User: How does a small helical binder grip a surface that mixes greasy side chains with charged ones? It has to cover the first kind without leaving the second stranded away from water. The target is an anti-sigma factor from Nocardia.

Target sequence: MGMVEKVSPDAGTTAVGFQVPADAAQLMMVRALTETIALVADFGIDEATDIRLAVDEVVSALIVDAAAGSVIDCTFTASDTTMDVRVAAVTTTAGGPDTAGFGWHIVSTLTQWVKTESSDYDAAVGGHPTVVEFRWARGGTDVD

Starting binder: MNEEYIKEAKELAEELKSKGNKNLDPVIEAVEMFIEEIKKNGVSAEFFREIMEVIKKMIKKALQ

Backbone model:
């Protein structure tokens, strides 16, 4: 289990994260760690459930196309009212998650914004570096 | 038990369609995708509840 604290450059925010093998067997660990991180950051139970559901959908989508032997890297940056999440993976294709699929609809609804980027094949990592980022915001406020 | 979940989701989809509001079209599509997921793989009571709450949030956003 590779949980590592990452220090935010912003005063009043803290970034924490973890890495797991890109394997569906790890989804229970991802869910547990995500809920714990959200609760420790003083989000309520219903809020932590929404954050966990969004992370679960993103990580599941990335695992489906993950390069053999690769890891999923999740980074969480909390403020008083938001949780910013970055999920990095190495995928076998450059397509990224299916943004027309059910899982993406769920993430888009739960979050203020979600985006994905995938890079060209990188031999140093053995696949396509692929990132999904989203912001969960308390209160459902639509902020540009 | 999955039959009850499918019935509840279908009733919601029909209710949303009856409103005739195009802003609800993406929500209706999401509900129909969910019905197909339940038919194919089943769903736990917990996951059904979680997704139905997300759909309620989708409706609120679409009607704002």

Expert: The site is mostly helical. Target Leu53, Phe102, Ile106 and Leu110 offer nonpolar surface, while Asp50, Arg52 and Glu57 carry charge. The binder starts with Met33 and Phe34 of helix 2 against Phe102. Its helix 3 contributes Ile51, Val54 and Met58 for packing, and Glu50 and Lys57 for salt bridges. All structures and outcomes here are computed, not measured.

User: The first round is K19A+E53R. What happens?

Expert: Predicted affinity is higher, and this becomes the parent sequence. Binder Glu53 in helix 3 had no steady partner, whereas Arg53 pairs with target Asp50. Position 19 in helix 1 stays off the target, so the salt bridge is the likelier cause, though neither substitution is tried alone.

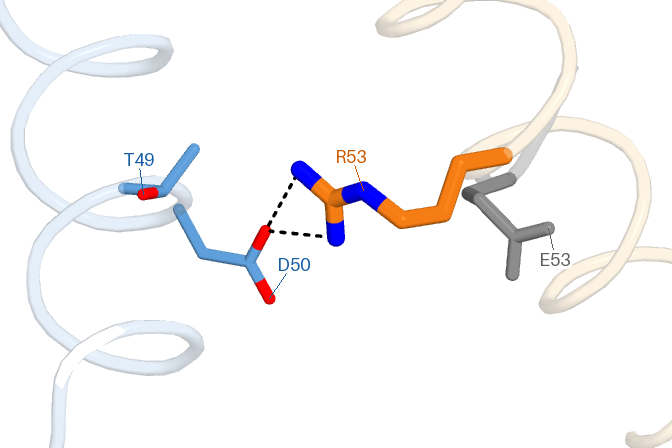
E53R is shown near target Thr49 and Asp50, with the old side chain gray, the new one orange and target residues blue. In every panel, a dashed line is a polar contact in that particular model; the text follows the consensus of the predictions, so the two can differ.

User: What about K7R+F34W?

Expert: It gives a predicted gain, and both are carried forward. Binder Trp34 rests against target Phe102 as phenylalanine did, and position 7 in helix 1 makes no lasting contact. The larger ring might cover more surface, but the contacts don't establish that.

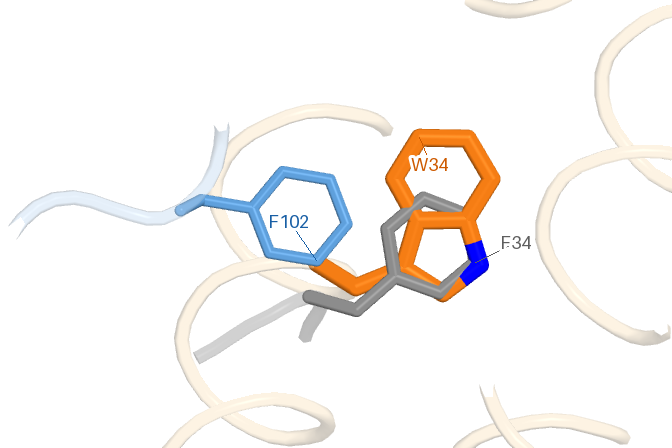
F34W is shown beside target Phe102.

User: And A30G+K61H?

Expert: The predicted loss is large, so the parent sequence stays. Binder Ala30 in helix 2 grazed target Phe102, and Lys61 in helix 3 grazed Ser108 and Thr109. The variant cannot be placed reliably. Glycine may loosen the helix, but either substitution could be responsible.

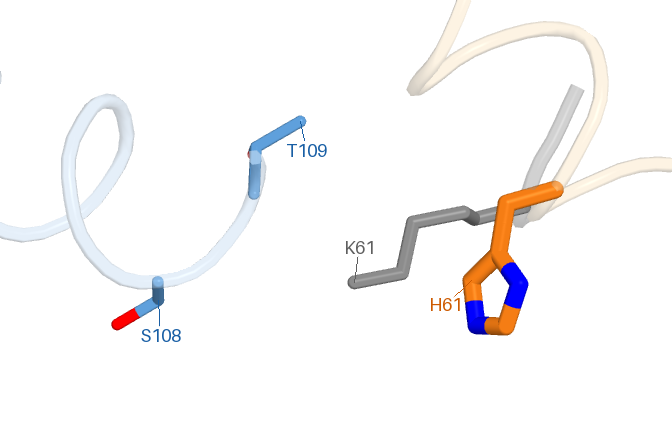
K61H is laid onto the earlier pose beside target Ser108 and Thr109.

User: What does A30F do?

Expert: It is expected to help, and joins the parent sequence. Where alanine hardly reached the target, binder Phe30 lies against Phe102, His105 and Ile106. The ring probably fills vacant space along that helix.

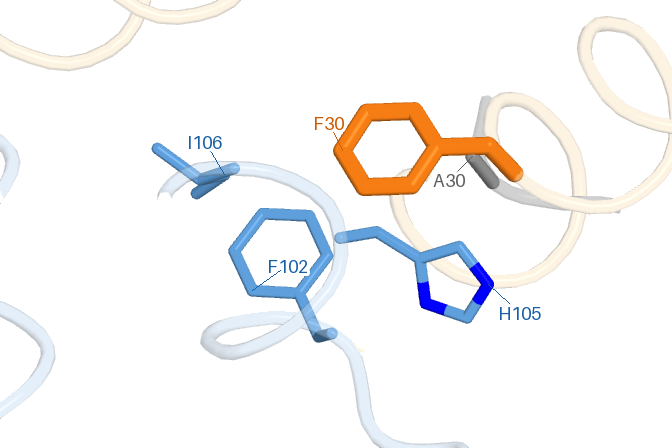
A30F is shown with target Phe102, His105 and Ile106.

User: How does M33R+E37Q fare?

Expert: Predicted affinity is lower, and the pair is dropped. Binder Met33 lay against target Phe102, while Arg33 only skims Ala100, Gly101 and Phe102. Gln37, also in helix 2, keeps glutamate's contact with Phe102. Lost nonpolar packing at position 33 may contribute.

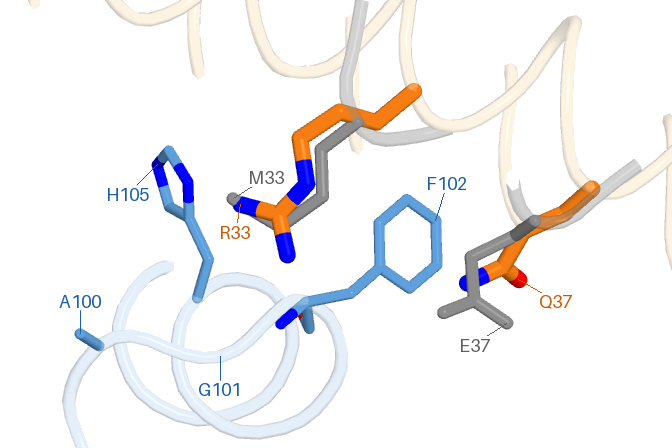
M33R and E37Q are shown with target Ala100, Gly101, Phe102 and His105.

User: And K57N?

Expert: This is expected to be a much weaker binder, and is discarded. Binder Lys57 paired with target Asp50 and leaned on Leu110, but the short, neutral asparagine scarcely reaches Asp50. Binder Val54 also loses target Ile106 and Thr109, and Met58 loses His105, suggesting that the long side chain helps seat helix 3.

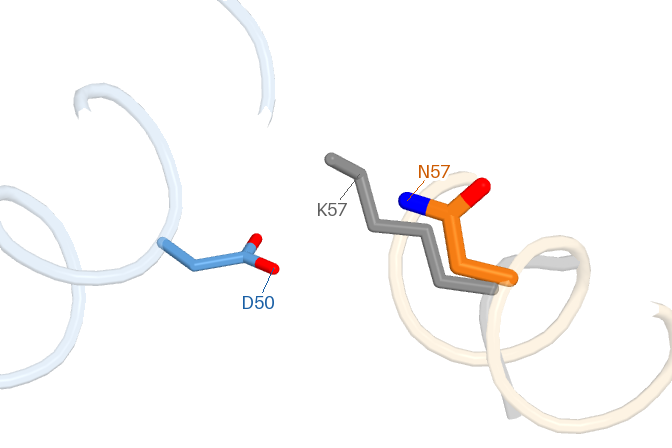
K57N is shown near target Asp50, with the old binder laid onto the new pose.

User: What comes of A13L+F30A?

Expert: A predicted loss, leaving the parent sequence unchanged. Binder position 13 in helix 1 is off the interface either way. Ala30 gives up target His105 and Ile106 and only brushes Phe102, which binder Glu37 no longer contacts. That fits the earlier benefit of Phe30.

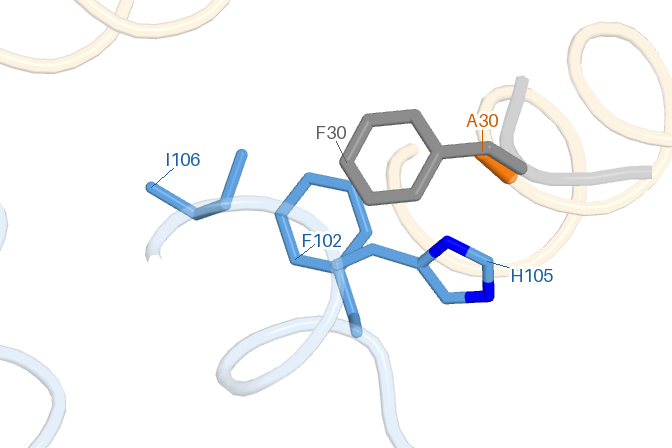
F30A is shown with target Phe102, His105 and Ile106.

User: How about F30Y+M58L?

Expert: It is predicted to be very damaging, and is rejected. Binder Phe30 met target Phe102, His105 and Ile106, and Met58 met His105 and Thr109. No dependable pose emerges for the variant. An added hydroxyl or a branched leucine might fit poorly, but their effects can't be separated.

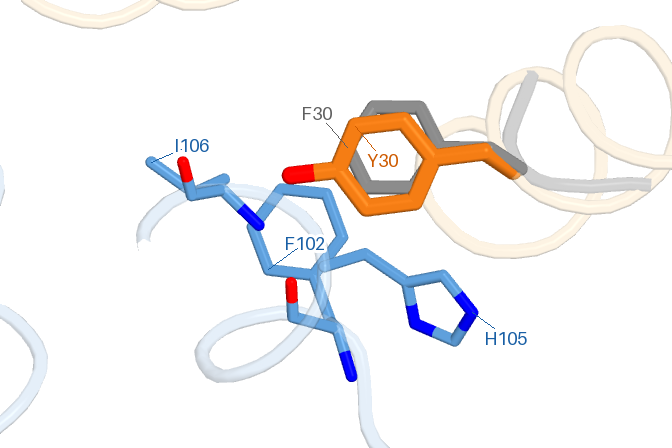
F30Y is laid onto the earlier pose with target Phe102, His105 and Ile106.

User: What of F47Y+K57F?

Expert: The pair is predicted to be tolerated, with about the same affinity, so the parent sequence stands. In helix 3, binder Phe47 made only glancing contacts, whereas Tyr47 rests on target Leu53 and hydrogen-bonds to Glu57. Binder Phe57 trades target Asp50 and Leu110 for Thr109, Thr141 and Val143. The new contacts may offset the lost salt bridge.

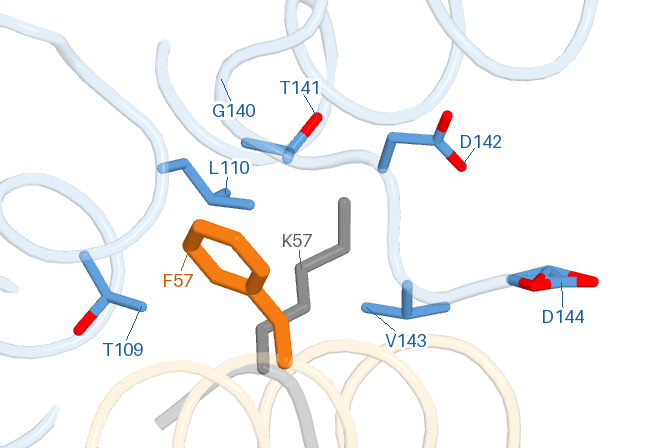
K57F is shown with target Thr109, Leu110 and the stretch from Gly140 to Asp144.

User: And P26N+E37R?

Expert: These are predicted to be advantageous, and both enter the parent sequence. Binder Arg37 contacts target Phe102 as glutamate did, and position 26 has no steady target contact, so the contacts don't explain it. Arginine may suit an aromatic neighbor, or removing proline may steady helix 2.

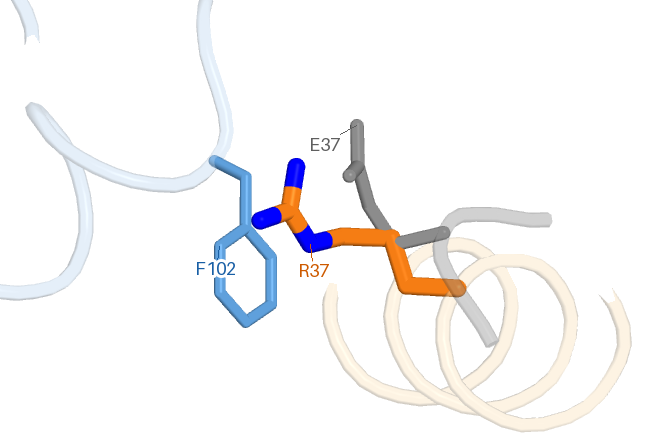
E37R is shown beside target Phe102.

User: What does E50K+K57Q bring?

Expert: A large predicted loss, and neither is kept. Binder Lys50 still meets target Thr49, but puts positive charge beside Arg52, where glutamate formed a salt bridge. Binder Gln57 loses the pairing with target Asp50 and makes only faint contacts around Thr109 and Val143. Both charge changes plausibly contribute.

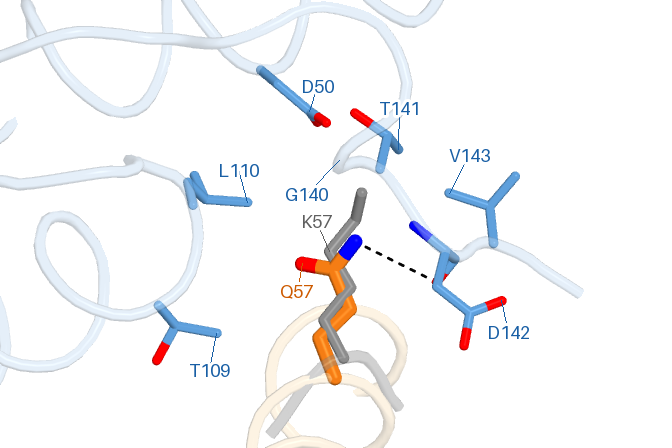
K57Q is shown with target Asp50, Thr109, Leu110 and Gly140 through Val143.

User: Then K57Y+K60W?

Expert: Predicted affinity is far lower, and the parent sequence stays. In helix 3, binder Lys57 engaged target Asp50 and Leu110, and Lys60 touched Val143. The variant's position is too uncertain to read contacts from. Since Phe57 was tolerated alongside Tyr47, an aromatic ring at 57 is not a sufficient explanation.

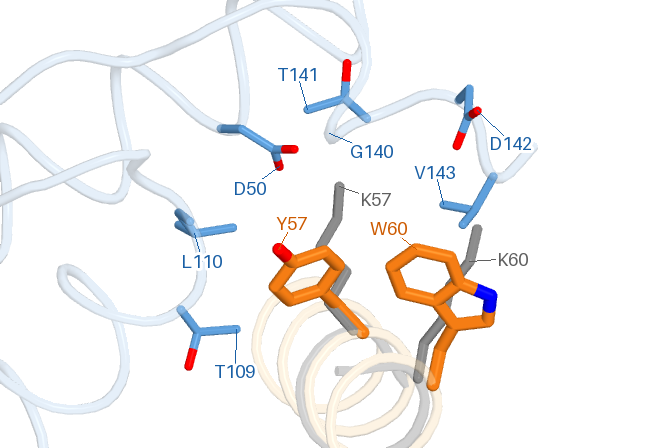
K57Y and K60W are laid onto the earlier pose with target Asp50, Thr109, Leu110 and Gly140 through Val143.

User: How does W34F+F47R do?

Expert: This is expected to be a stronger binder, and becomes the parent sequence. Binder Phe47 only skimmed target Leu53 and Glu57, while Arg47 forms a salt bridge with Glu57. Binder Phe34 keeps the contact with target Phe102, so tryptophan seems dispensable. The new charge pair is the likelier source of the gain.

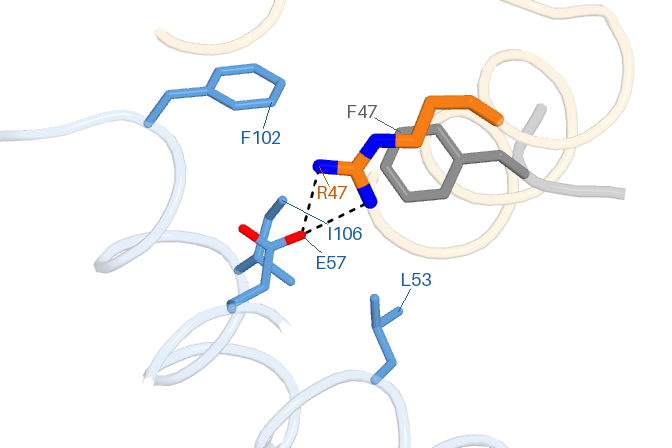
F47R is shown with target Leu53, Glu57, Phe102 and Ile106.

User: And F30A+M33L?

Expert: It is expected to hurt, and is set aside. Binder Ala30 retains only target His105, although Leu33 sits more firmly against Gly101 and Phe102 than methionine did. Binder Arg47 also cedes target Glu57 to Arg37 and ends up near the target's like-charged Arg31 and Arg52. Removing the ring may let the interface shift.

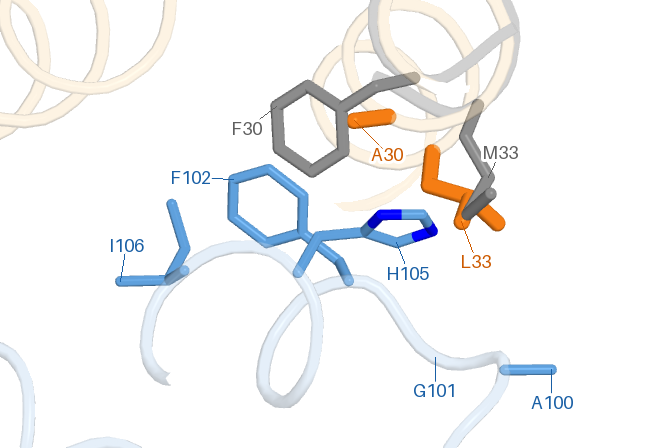
M33L and F30A are shown with target Ala100, Gly101, Phe102, His105 and Ile106.

User: What about F30L+K61H?

Expert: It is predicted to be severely damaging, and is not adopted. Binder Phe30 covered target Phe102, His105 and Ile106, and Lys61 hydrogen-bonded to the Thr109 backbone. The variant finds no trustworthy placement. Both His61 variants share this result, which casts suspicion on histidine, but both also change position 30.

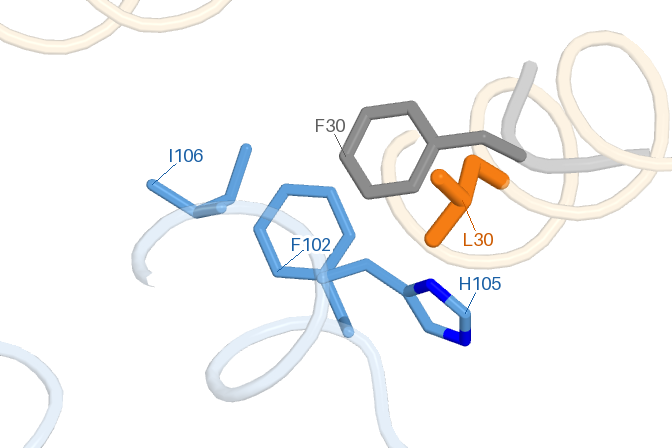
F30L is laid onto the earlier pose with target Phe102, His105 and Ile106.

User: What does K61N do?

Expert: Predicted affinity is essentially unchanged, and the parent sequence keeps lysine. Binder Asn61 only brushes target Thr109, without the backbone hydrogen bond. That bond apparently adds little, so its loss alone would not account for the His61 results.

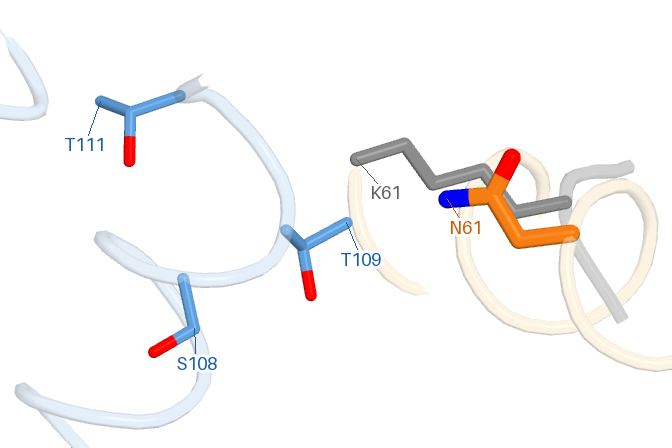
K61N is shown near target Ser108, Thr109 and Thr111.

User: And R37L+E50Y?

Expert: The pair brings a large predicted loss, and is dropped. Binder Leu37 still meets target Phe102, and Tyr50 still meets Leu53, but the salt bridge to Arg52 disappears. Binder Ile51 also loses target Ile106. As with Lys50, the missing negative charge is a plausible cause, though it is never tested alone.

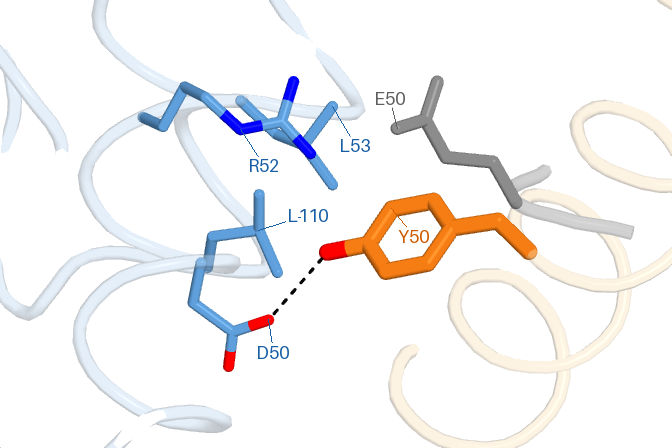
E50Y is shown with target Asp50, Arg52, Leu53 and Leu110.

User: How about R47V+R53G?

Expert: Predicted affinity is lower, so the parent sequence remains. The binder's arginines paired with target Glu57 and Asp50, and neither replacement holds any steady contact. Losing those salt bridges probably matters, and glycine may also destabilize helix 3.

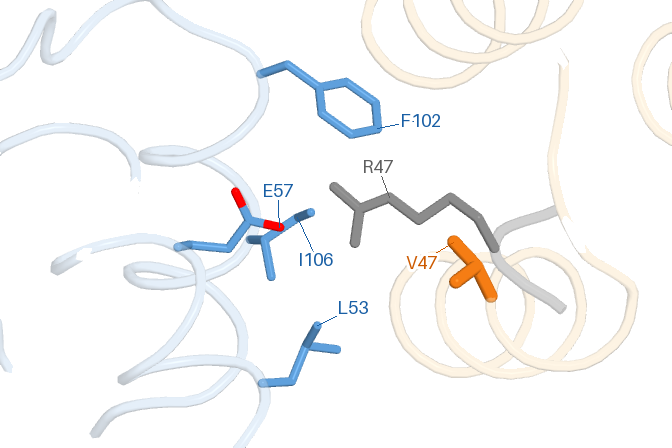
R47V is shown with target Leu53, Glu57, Phe102 and Ile106.

User: Which design is best overall, and what does this target want?

Expert: The best comes from the W34F+F47R round. It differs from the start by K7R+K19A+P26N+A30F+E37R+F47R+E53R, and has a confidently modelled interface and far higher predicted affinity.

Final binder: MNEEYIREAKELAEELKSAGNKNLDNVIEFVEMFIERIKKNGVSAERFREIMRVIKKMIKKALQ

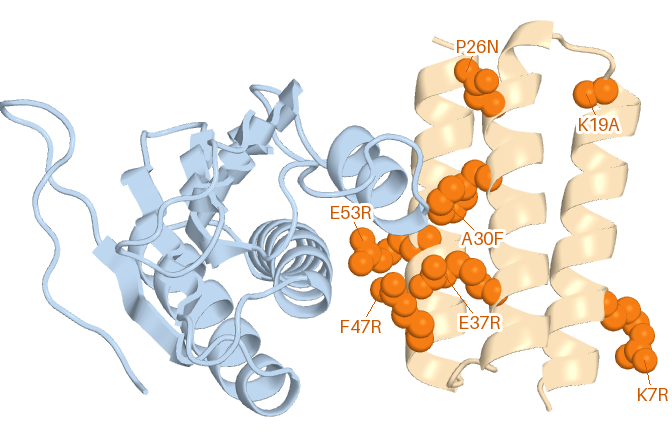
The final complex shows the target in pale blue and the binder in pale orange, with side chains that differ from the start as orange spheres.

The predictions favor a nonpolar center bordered by matched charges. Binder Phe30, the one gain traced to a lone substitution, covers target Phe102, His105 and Ile106. Binder Phe34, Arg37, Ile51, Val54 and Met58 complete the packing along that helix. Around them, binder Arg47 pairs with target Glu57, binder Glu50 with target Arg52, and binder Arg53 and Lys57 with target Asp50. Position 61 accepts lysine or asparagine.

The predictions argue against shrinking Phe30, removing the negative charge at binder position 50, or putting a short, neutral side chain at 57. Glycine in the interface helices, Arg33, His61, Tyr30+Leu58 and Tyr57+Trp60 also merit caution, though that evidence comes only from paired substitutions.